# Nanobody mutations at a loop-rich surface of a fungal protein

The target was a cytoplasmic protein from Pezizomycotina, possibly a single domain of it.

Target sequence: MSEQESSPNYGRPLTDATLTIRVIKSFEYRTCKNAVLHHLDLTTLTAGELKEKVREHVKTMSGWKVYKNLELDTLKLYTKAQGTKTSNLIINMEDKDDSFVFRDDAKTLAEYGCEHETEISFFNWEAYAAFKANPVEKW

Starting nanobody, numbered sequentially along the chain: QVQLQESGGGLVQAGGSLRLSCKASGITLSDYNVTWYRQAPGKERELVALITIFGSTNTVDSVKGRFTISRDNVQNTVYLEMNNLKPEDTAVYYCNAFHIGSGSDYWGQGTQVTVSS

Modelled complex:
């Protein structure tokens, strides 16, 4: 009888996961800063609660001064696993009809398909809509 | 008309297996995150497993290694393969199809799973 050996674990369970929240200051200048949140229960944490956790993080943690006045209102899936992580992308634009945007604040992050090490963008909707309509990057 | 129909439930002895199906009409399930929930009498509904529009899957710890979710796009059906069943798995199992972009979701009516000791 083999020892109790599970399959290689690619990540932590949904109930004790880490998320990276890419807080976007500017689409045009590609400025963002990551908030890494640990020990999250994705089966109970809602999108609305995540927004509040990140807003509080931005208000209270050192290093976030230039982000404090942003109107952060929208979460969008940044990665599905590995395929869209490039230094050239400020935000994932591979979705159709904004299908990666989290539109229901009452749904849990697990229901949105988030898992350990999922990256999620957090930004202002109007700035995003303007960027989509005229996707000019400035440096 | 959108409908989700669960099937494959029943009575099984502990250690046994069942495969649940969630077949959709009126929508293309591959455009939806599909989640299996369960609800035992007197308990809150709880998430069991999900498959995303990207095809990635996840299960909660209490059933990890025993339950597997999969999708058959040709049949427009999502499955929950349940192995090594335990009496605590006894519940009504529901599938939910959730469209992230619109926020729309649909529910099936549920299928009973009963695991006897």
């Amino acid at each position: 009888m083999s020892e109790q050996e599970s399959s290689p674990n690619y990540g932590r369970p949904l109930t004790d996961a880490t998320l990276t929240i890419r807080v976007i200051k500017s689409f045009e200048y590609r400025t963002c800063k990551n908030a890494v949140l640990h020990h999250l229960d994705l089966t109970t944490l809602t999108a609305g609660e995540l927004k509040e956790k990140v807003r509080e993080h931005v208000k209270t943690m050192s290093g976030w001064k230039v982000y404090k006045n942003l109107e952060l209102d929208t979460l969008k899936l940044y990665t599905k696993a590995q395929g869209t992580k490039t230094s050239n992308l400020i935000i994932n634009m591979e979705d159709k009809d904004d299908s990666f945007v989290f539109r229901d604040d009452a749904k849990t992050l697990a229901e949105y398909g988030c898992e350990h090490e999922t990256e999620i963008s957090f930004f202002n909707w109007e700035a995003y809509a303007a960027f989509k309509a005229n996707p000019v990057e400035k440096w | 008309q959108v409908q989700l129909q669960e099937s494959g439930g029943g009575l099984v002895q502990a250690g046994g297996s069942l495969r649940l199906s969630c077949k959709a009409s009126g929508i293309t399930l591959s455009d939806y995150n599909v989640t299996w929930y369960r609800q035992a009498p007197g308990k809150e509904r709880e998430l069991v497993a999900l498959i995303t529009i990207f095809g990635s899957t996840n299960t909660v710890d209490s059933v990890k290694g025993r339950f597997t979710i999969s999708r058959d796009n040709v049949q427009n059906t999502v499955y929950l393969e349940m192995n090594n069943l335990k009496p605590e798995d006894t519940a009504v199992y529901y599938c939910n199809a959730f469209h992230i972009g619109s926020g729309s979701d649909y529910w099936g009516q549920g299928t009973q799973v009963t695991v006897s000791s």

The site consisted mainly of loops beside a short helix. It combined the target's hydrophobic Leu77, Phe100 and Tyr112 with its charged Lys107, Glu111 and Glu115. All structures were computed, and every reported effect rests on their predicted interfaces, not on measurement. Each design was compared with the template, the best sequence up to that point. Mutations always refer to the nanobody.

## The aromatic patch and adjoining helix

Phe98Met with Ile100Glu appeared to impair predicted binding. In the starting CDR3, Phe98 had rested against target Lys107 and Tyr112, and Ile100 against target Ser99, Phe100 and Tyr112. The mutant could not be placed reliably. Losing a ring and bringing a charge to an aromatic patch were both plausible causes.

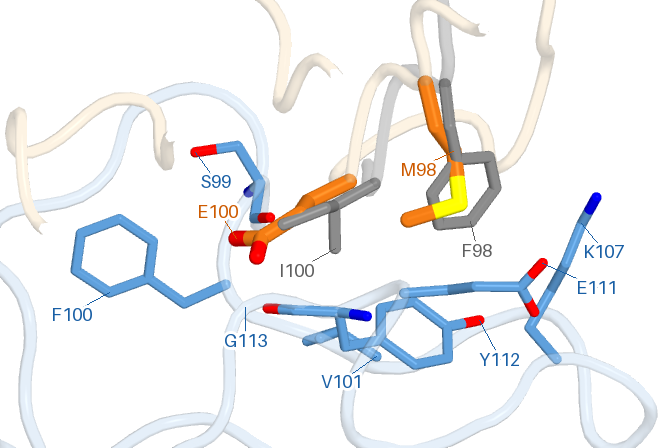
Phe98Met and Ile100Glu near target Phe100, Lys107 and Tyr112, with old side chains gray, new ones orange and target residues blue. In every panel, a dashed line is a polar contact in that particular model; a bond that most other predictions lack is treated as absent in the text.

For Phe54Trp with Ile100Met, the prediction was much stronger binding. In CDR2, Trp54 retained the contacts with target Leu77 and Phe100 and added Lys80, perhaps through its broader ring. Met100 touched only target Tyr112, while binder Asn33 lost its hydrogen bond to the Tyr112 backbone and binder Thr52 left target Gly113. The gain could not be apportioned, and the pair became the template.

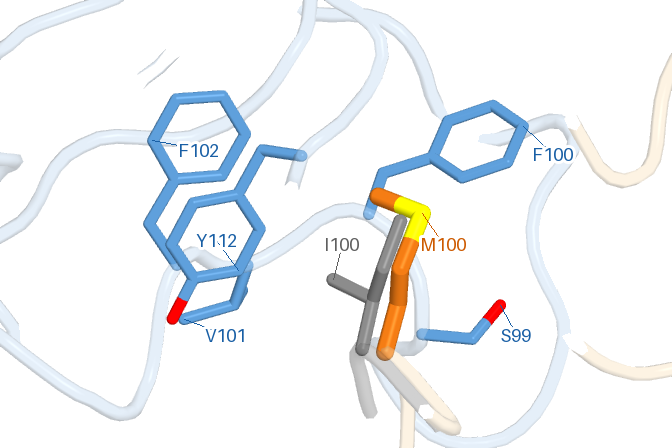
Ile100Met beside target Ser99, Phe100 and Tyr112.

Asn33Gln and Met100Phe came next, and modelled binding worsened sharply. Asn33, in CDR1, had hydrogen-bonded to the backbone of target Glu111, and Met100 had lain against target Tyr112. No dependable complex emerged. The longer amide may have overshot its partner, or the rigid ring may have fitted poorly.

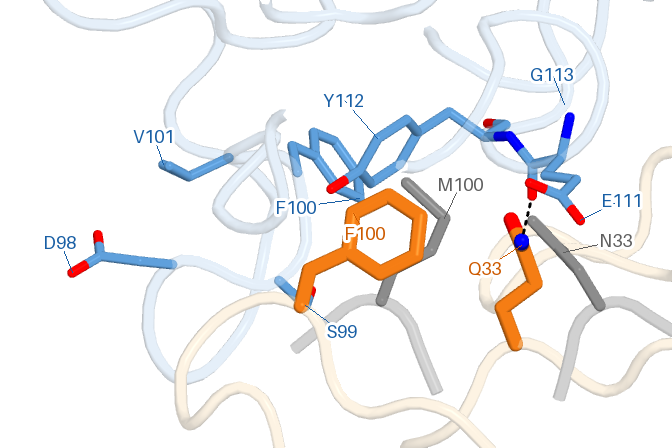
Asn33Gln and Met100Phe near target Phe100, Glu111 and Tyr112.

With Asn33Ile and Asp105Tyr in place, the target was predicted to be engaged less well than by the template. Ile33 exchanged the hydrogen bond for nonpolar contact with target Tyr112. Tyr105, in CDR3, gave up the salt bridge to target Lys107 and found no stable partner. Added contacts with target Glu111, Gly113 and Ser99 apparently did not compensate.

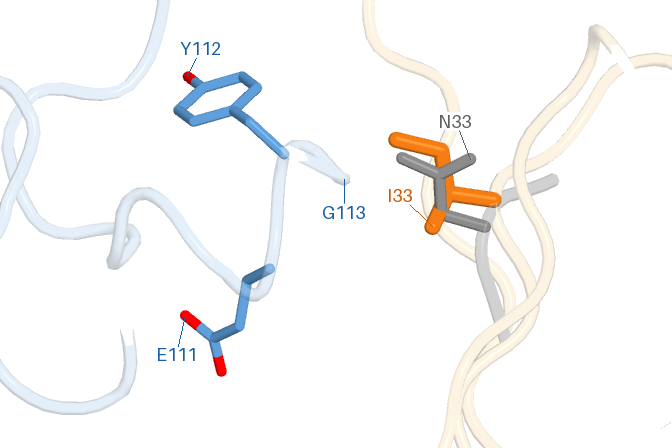
Asn33Ile beside target Glu111, Tyr112 and Gly113.

## The CDR2 edge and the charged loop

Asn58Leu with Ser102Arg appeared to improve predicted binding. In CDR2, Asn58 had touched target Leu14, whereas Leu58 settled against Gly113 and Glu115. Binder residue 102 only grazed target Arg103 before and after. Elsewhere, binder Ile53 and Met100 gained contact with target Phe100, and binder Phe98 with target Asp104. Better packing was a plausible explanation, and both mutations were carried forward.

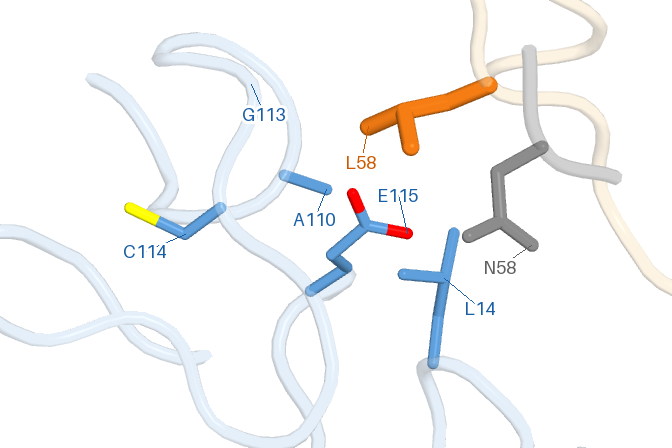
Asn58Leu among target Leu14, Gly113 and Glu115.

For Phe98Asp with Arg102Lys, the prediction was much weaker binding. Asp98 formed a salt bridge with target Lys107, but the ring's contacts with target Asp104 and Tyr112 vanished. So did the binder's Asp105 salt bridge, Asn33 hydrogen bond and Leu58 contact with target Glu115. Lys102 merely brushed target Asp97 and Arg103. The new ion pair seemed only to replace an existing one, at the cost of packing.

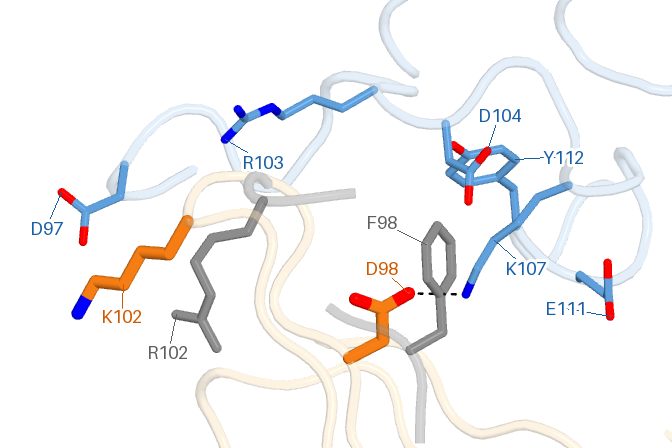
Phe98Asp and Arg102Lys near target Arg103, Lys107 and Tyr112.

Leu50Asn was then combined with Asp105Arg, and modelled binding fell steeply. Leu50, in CDR2, had lain against target Glu111, and Asp105 had paired with target Lys107. The mutant's position was uncertain. Arginine would be expected to repel that lysine, although lost hydrophobic contact at position 50 may also have mattered.

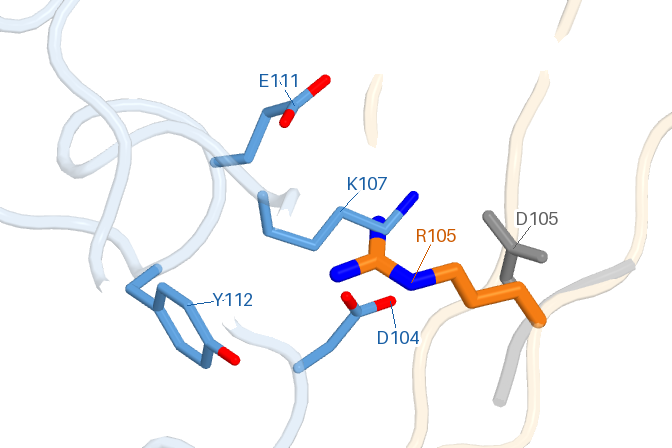
Asp105Arg near target Asp104 and Lys107, with the variant superimposed on the template's pose.

With Gly103Lys in place, the target was predicted to be engaged about as well as by the template. The lysine lay along target Arg103 and Asp104, which the glycine had scarcely reached. Neighbours of opposite charge may have offset each other, and the mutation was not retained.

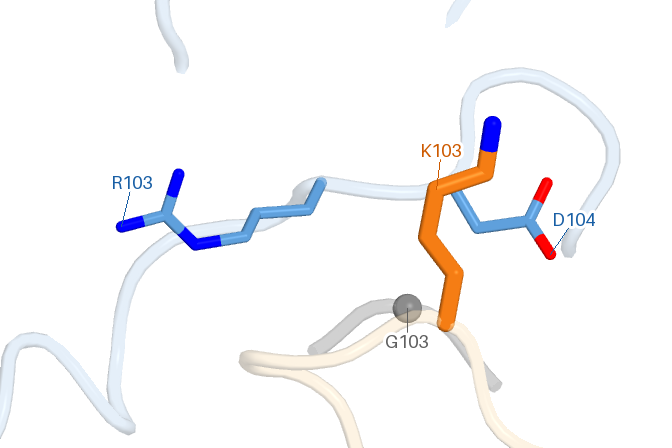
Gly103Lys beside target Arg103 and Asp104.

Phe98Leu with Asp105Asn appeared to impair predicted binding severely. Leu98 still met target Lys107 and Tyr112 but no longer Asp104. Asn105 touched Lys107 without the charge needed for a salt bridge. A new hydrogen bond from binder Ser56 to target Lys80 did not rescue the design, suggesting that the ring, the charge or both were important.

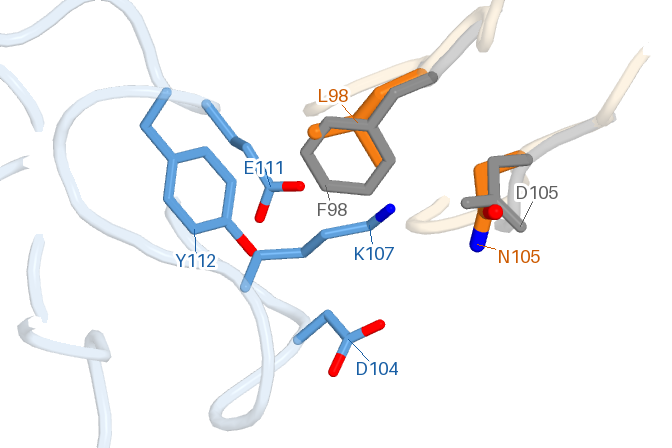
Phe98Leu and Asp105Asn near target Asp104, Lys107 and Tyr112.

## Around target Phe100 and Tyr112

For Trp54Phe with Arg102Lys, the prediction was weaker binding. Phe54 met the same target residues as tryptophan (Leu77, Lys80 and Phe100), and Lys102 stayed at the fringe of target Arg103. These unchanged partners did not explain the decline, though the smaller ring may have buried less surface.

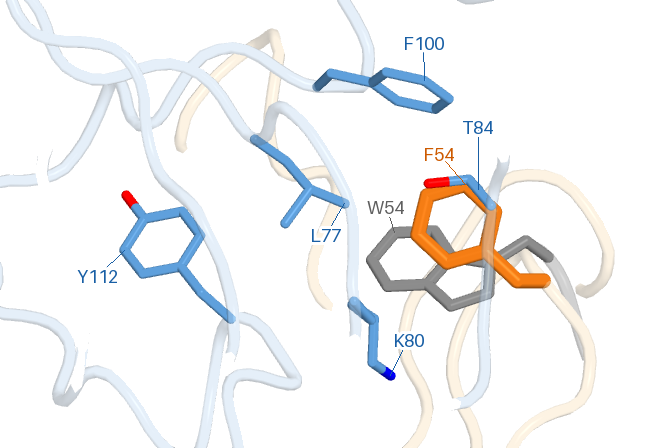
Trp54Phe beside target Leu77, Lys80 and Phe100.

The reversion Met100Ile was examined alone, and modelled binding worsened. In this template, methionine reached target Phe100, Phe102 and Tyr112, whereas isoleucine kept only Tyr112. A flexible, unbranched chain probably fitted among the three rings more readily than a β-branched one.

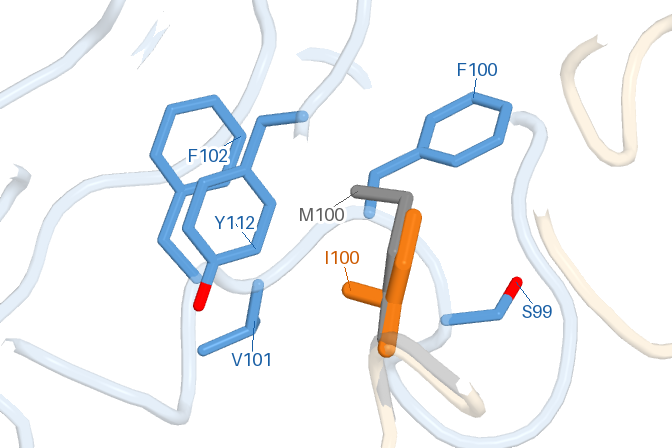
Met100Ile among target Phe100, Phe102 and Tyr112.

## The CDR3 backbone and the target helix

With Gly101Pro and Gly103Phe in place, the target was predicted to be engaged far less well. The binder's Gly101 backbone had hydrogen-bonded to target Arg103, while Gly103 lay at the margin of target Arg103 and Asp104. No reliable arrangement was obtained. Proline restricts the backbone and lacks an amide hydrogen, so it may have disrupted the loop, but the added phenylalanine could also have been responsible.

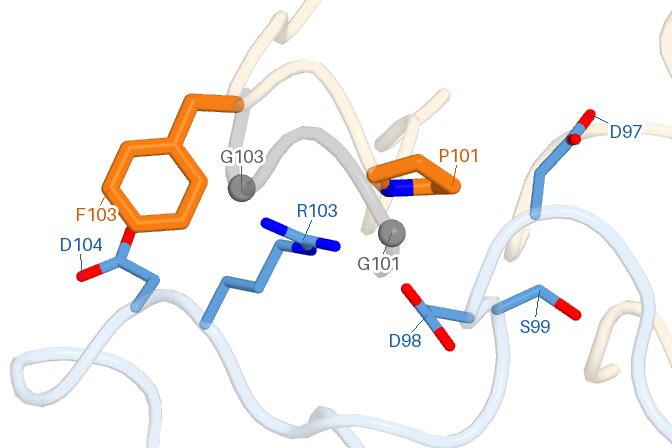
Gly101Pro and Gly103Phe near target Ser99, Arg103 and Asp104.

Phe98Thr with Gly101Thr appeared to weaken predicted binding greatly, and the mutant could not be docked with confidence. Threonine was probably too small to cover target Asp104, Lys107 and Tyr112 as Phe98 had. At position 101, it may have hindered the backbone's approach to target Arg103.

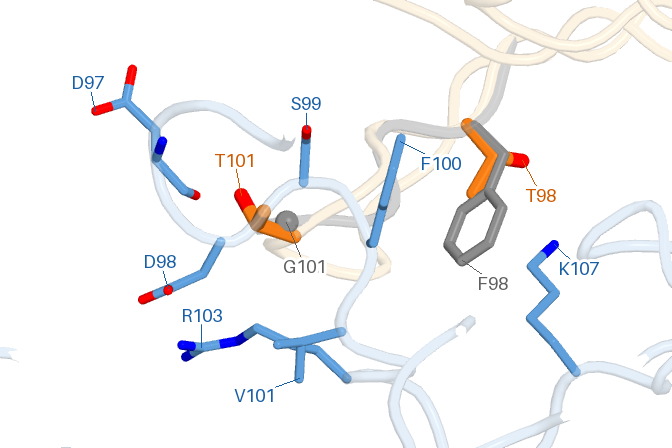
Phe98Thr and Gly101Thr near target Arg103 and Lys107, with the variant overlaid on the template's pose.

For Asn33Leu with Phe98Lys, the prediction was much weaker binding, again without a well-defined complex. Leucine's side chain could not reproduce the hydrogen bond to the backbone of target Glu111. Lysine would have replaced the ring with a positive charge beside target Lys107. Either could have accounted for the loss.

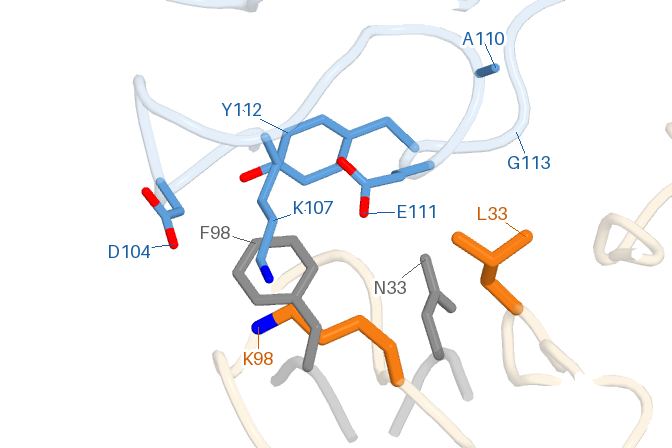
Asn33Leu and Phe98Lys near target Lys107, Glu111 and Tyr112.

## CDR2 beside target Ser99

Ile53Phe was examined alone, and modelled binding improved. Isoleucine had contacted only target Phe100, while phenylalanine also reached Ser99. The larger, flat side chain probably covered this loop more fully, and the mutation was kept.

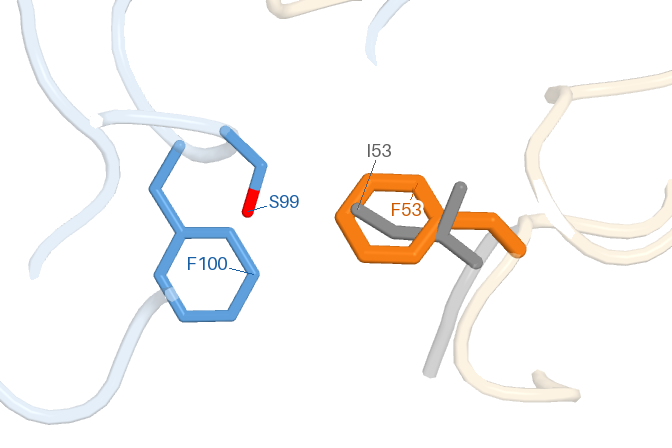
Ile53Phe beside target Ser99 and Phe100.

## Requirements of the site

The best design carried Ile53Phe, Phe54Trp, Asn58Leu, Ile100Met and Ser102Arg. It had a confidently modelled interface and was predicted to bind far better than the starting nanobody.

Final sequence: QVQLQESGGGLVQAGGSLRLSCKASGITLSDYNVTWYRQAPGKERELVALITFWGSTLTVDSVKGRFTISRDNVQNTVYLEMNNLKPEDTAVYYCNAFHMGRGSDYWGQGTQVTVSS

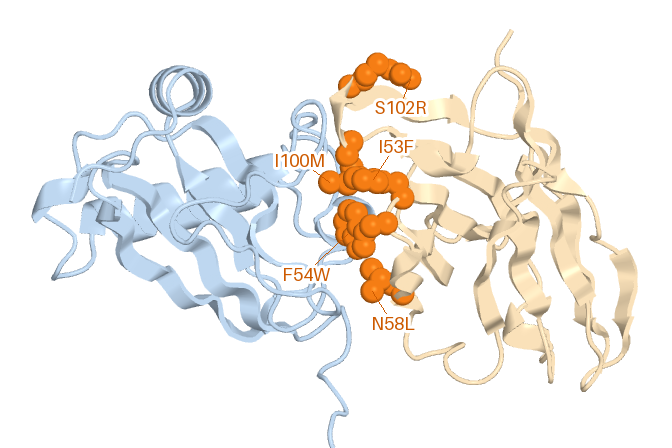
The final complex, with the target pale blue, the binder pale orange and side chains differing from the start as orange spheres.

The predictions favored hydrophobic coverage around target Phe100, provided by aromatic rings at binder positions 53 and 54 and a flexible methionine at 100. Single mutations supported Phe53 and Met100 over isoleucine. Trp54, Leu58 and Arg102 were supported only in pairs, and Arg102 made little direct contact. Binder Tyr37 and Asp61, which met target Glu111 and Pro13 respectively, were never varied.

The predictions also favored keeping the binder's Phe98 against target Lys107 and Tyr112, Asp105 paired with Lys107, Asn33 bonded to the Glu111 backbone, Leu50 against Glu111, and Gly101 close to Arg103. Every design that altered one of these was predicted to bind less well, although each carried a second mutation. The changes to avoid were therefore likely to be removing the ring at 98 or the acid at 105, placing a charge at 100, replacing the short amide at 33, and crowding the backbone at 101.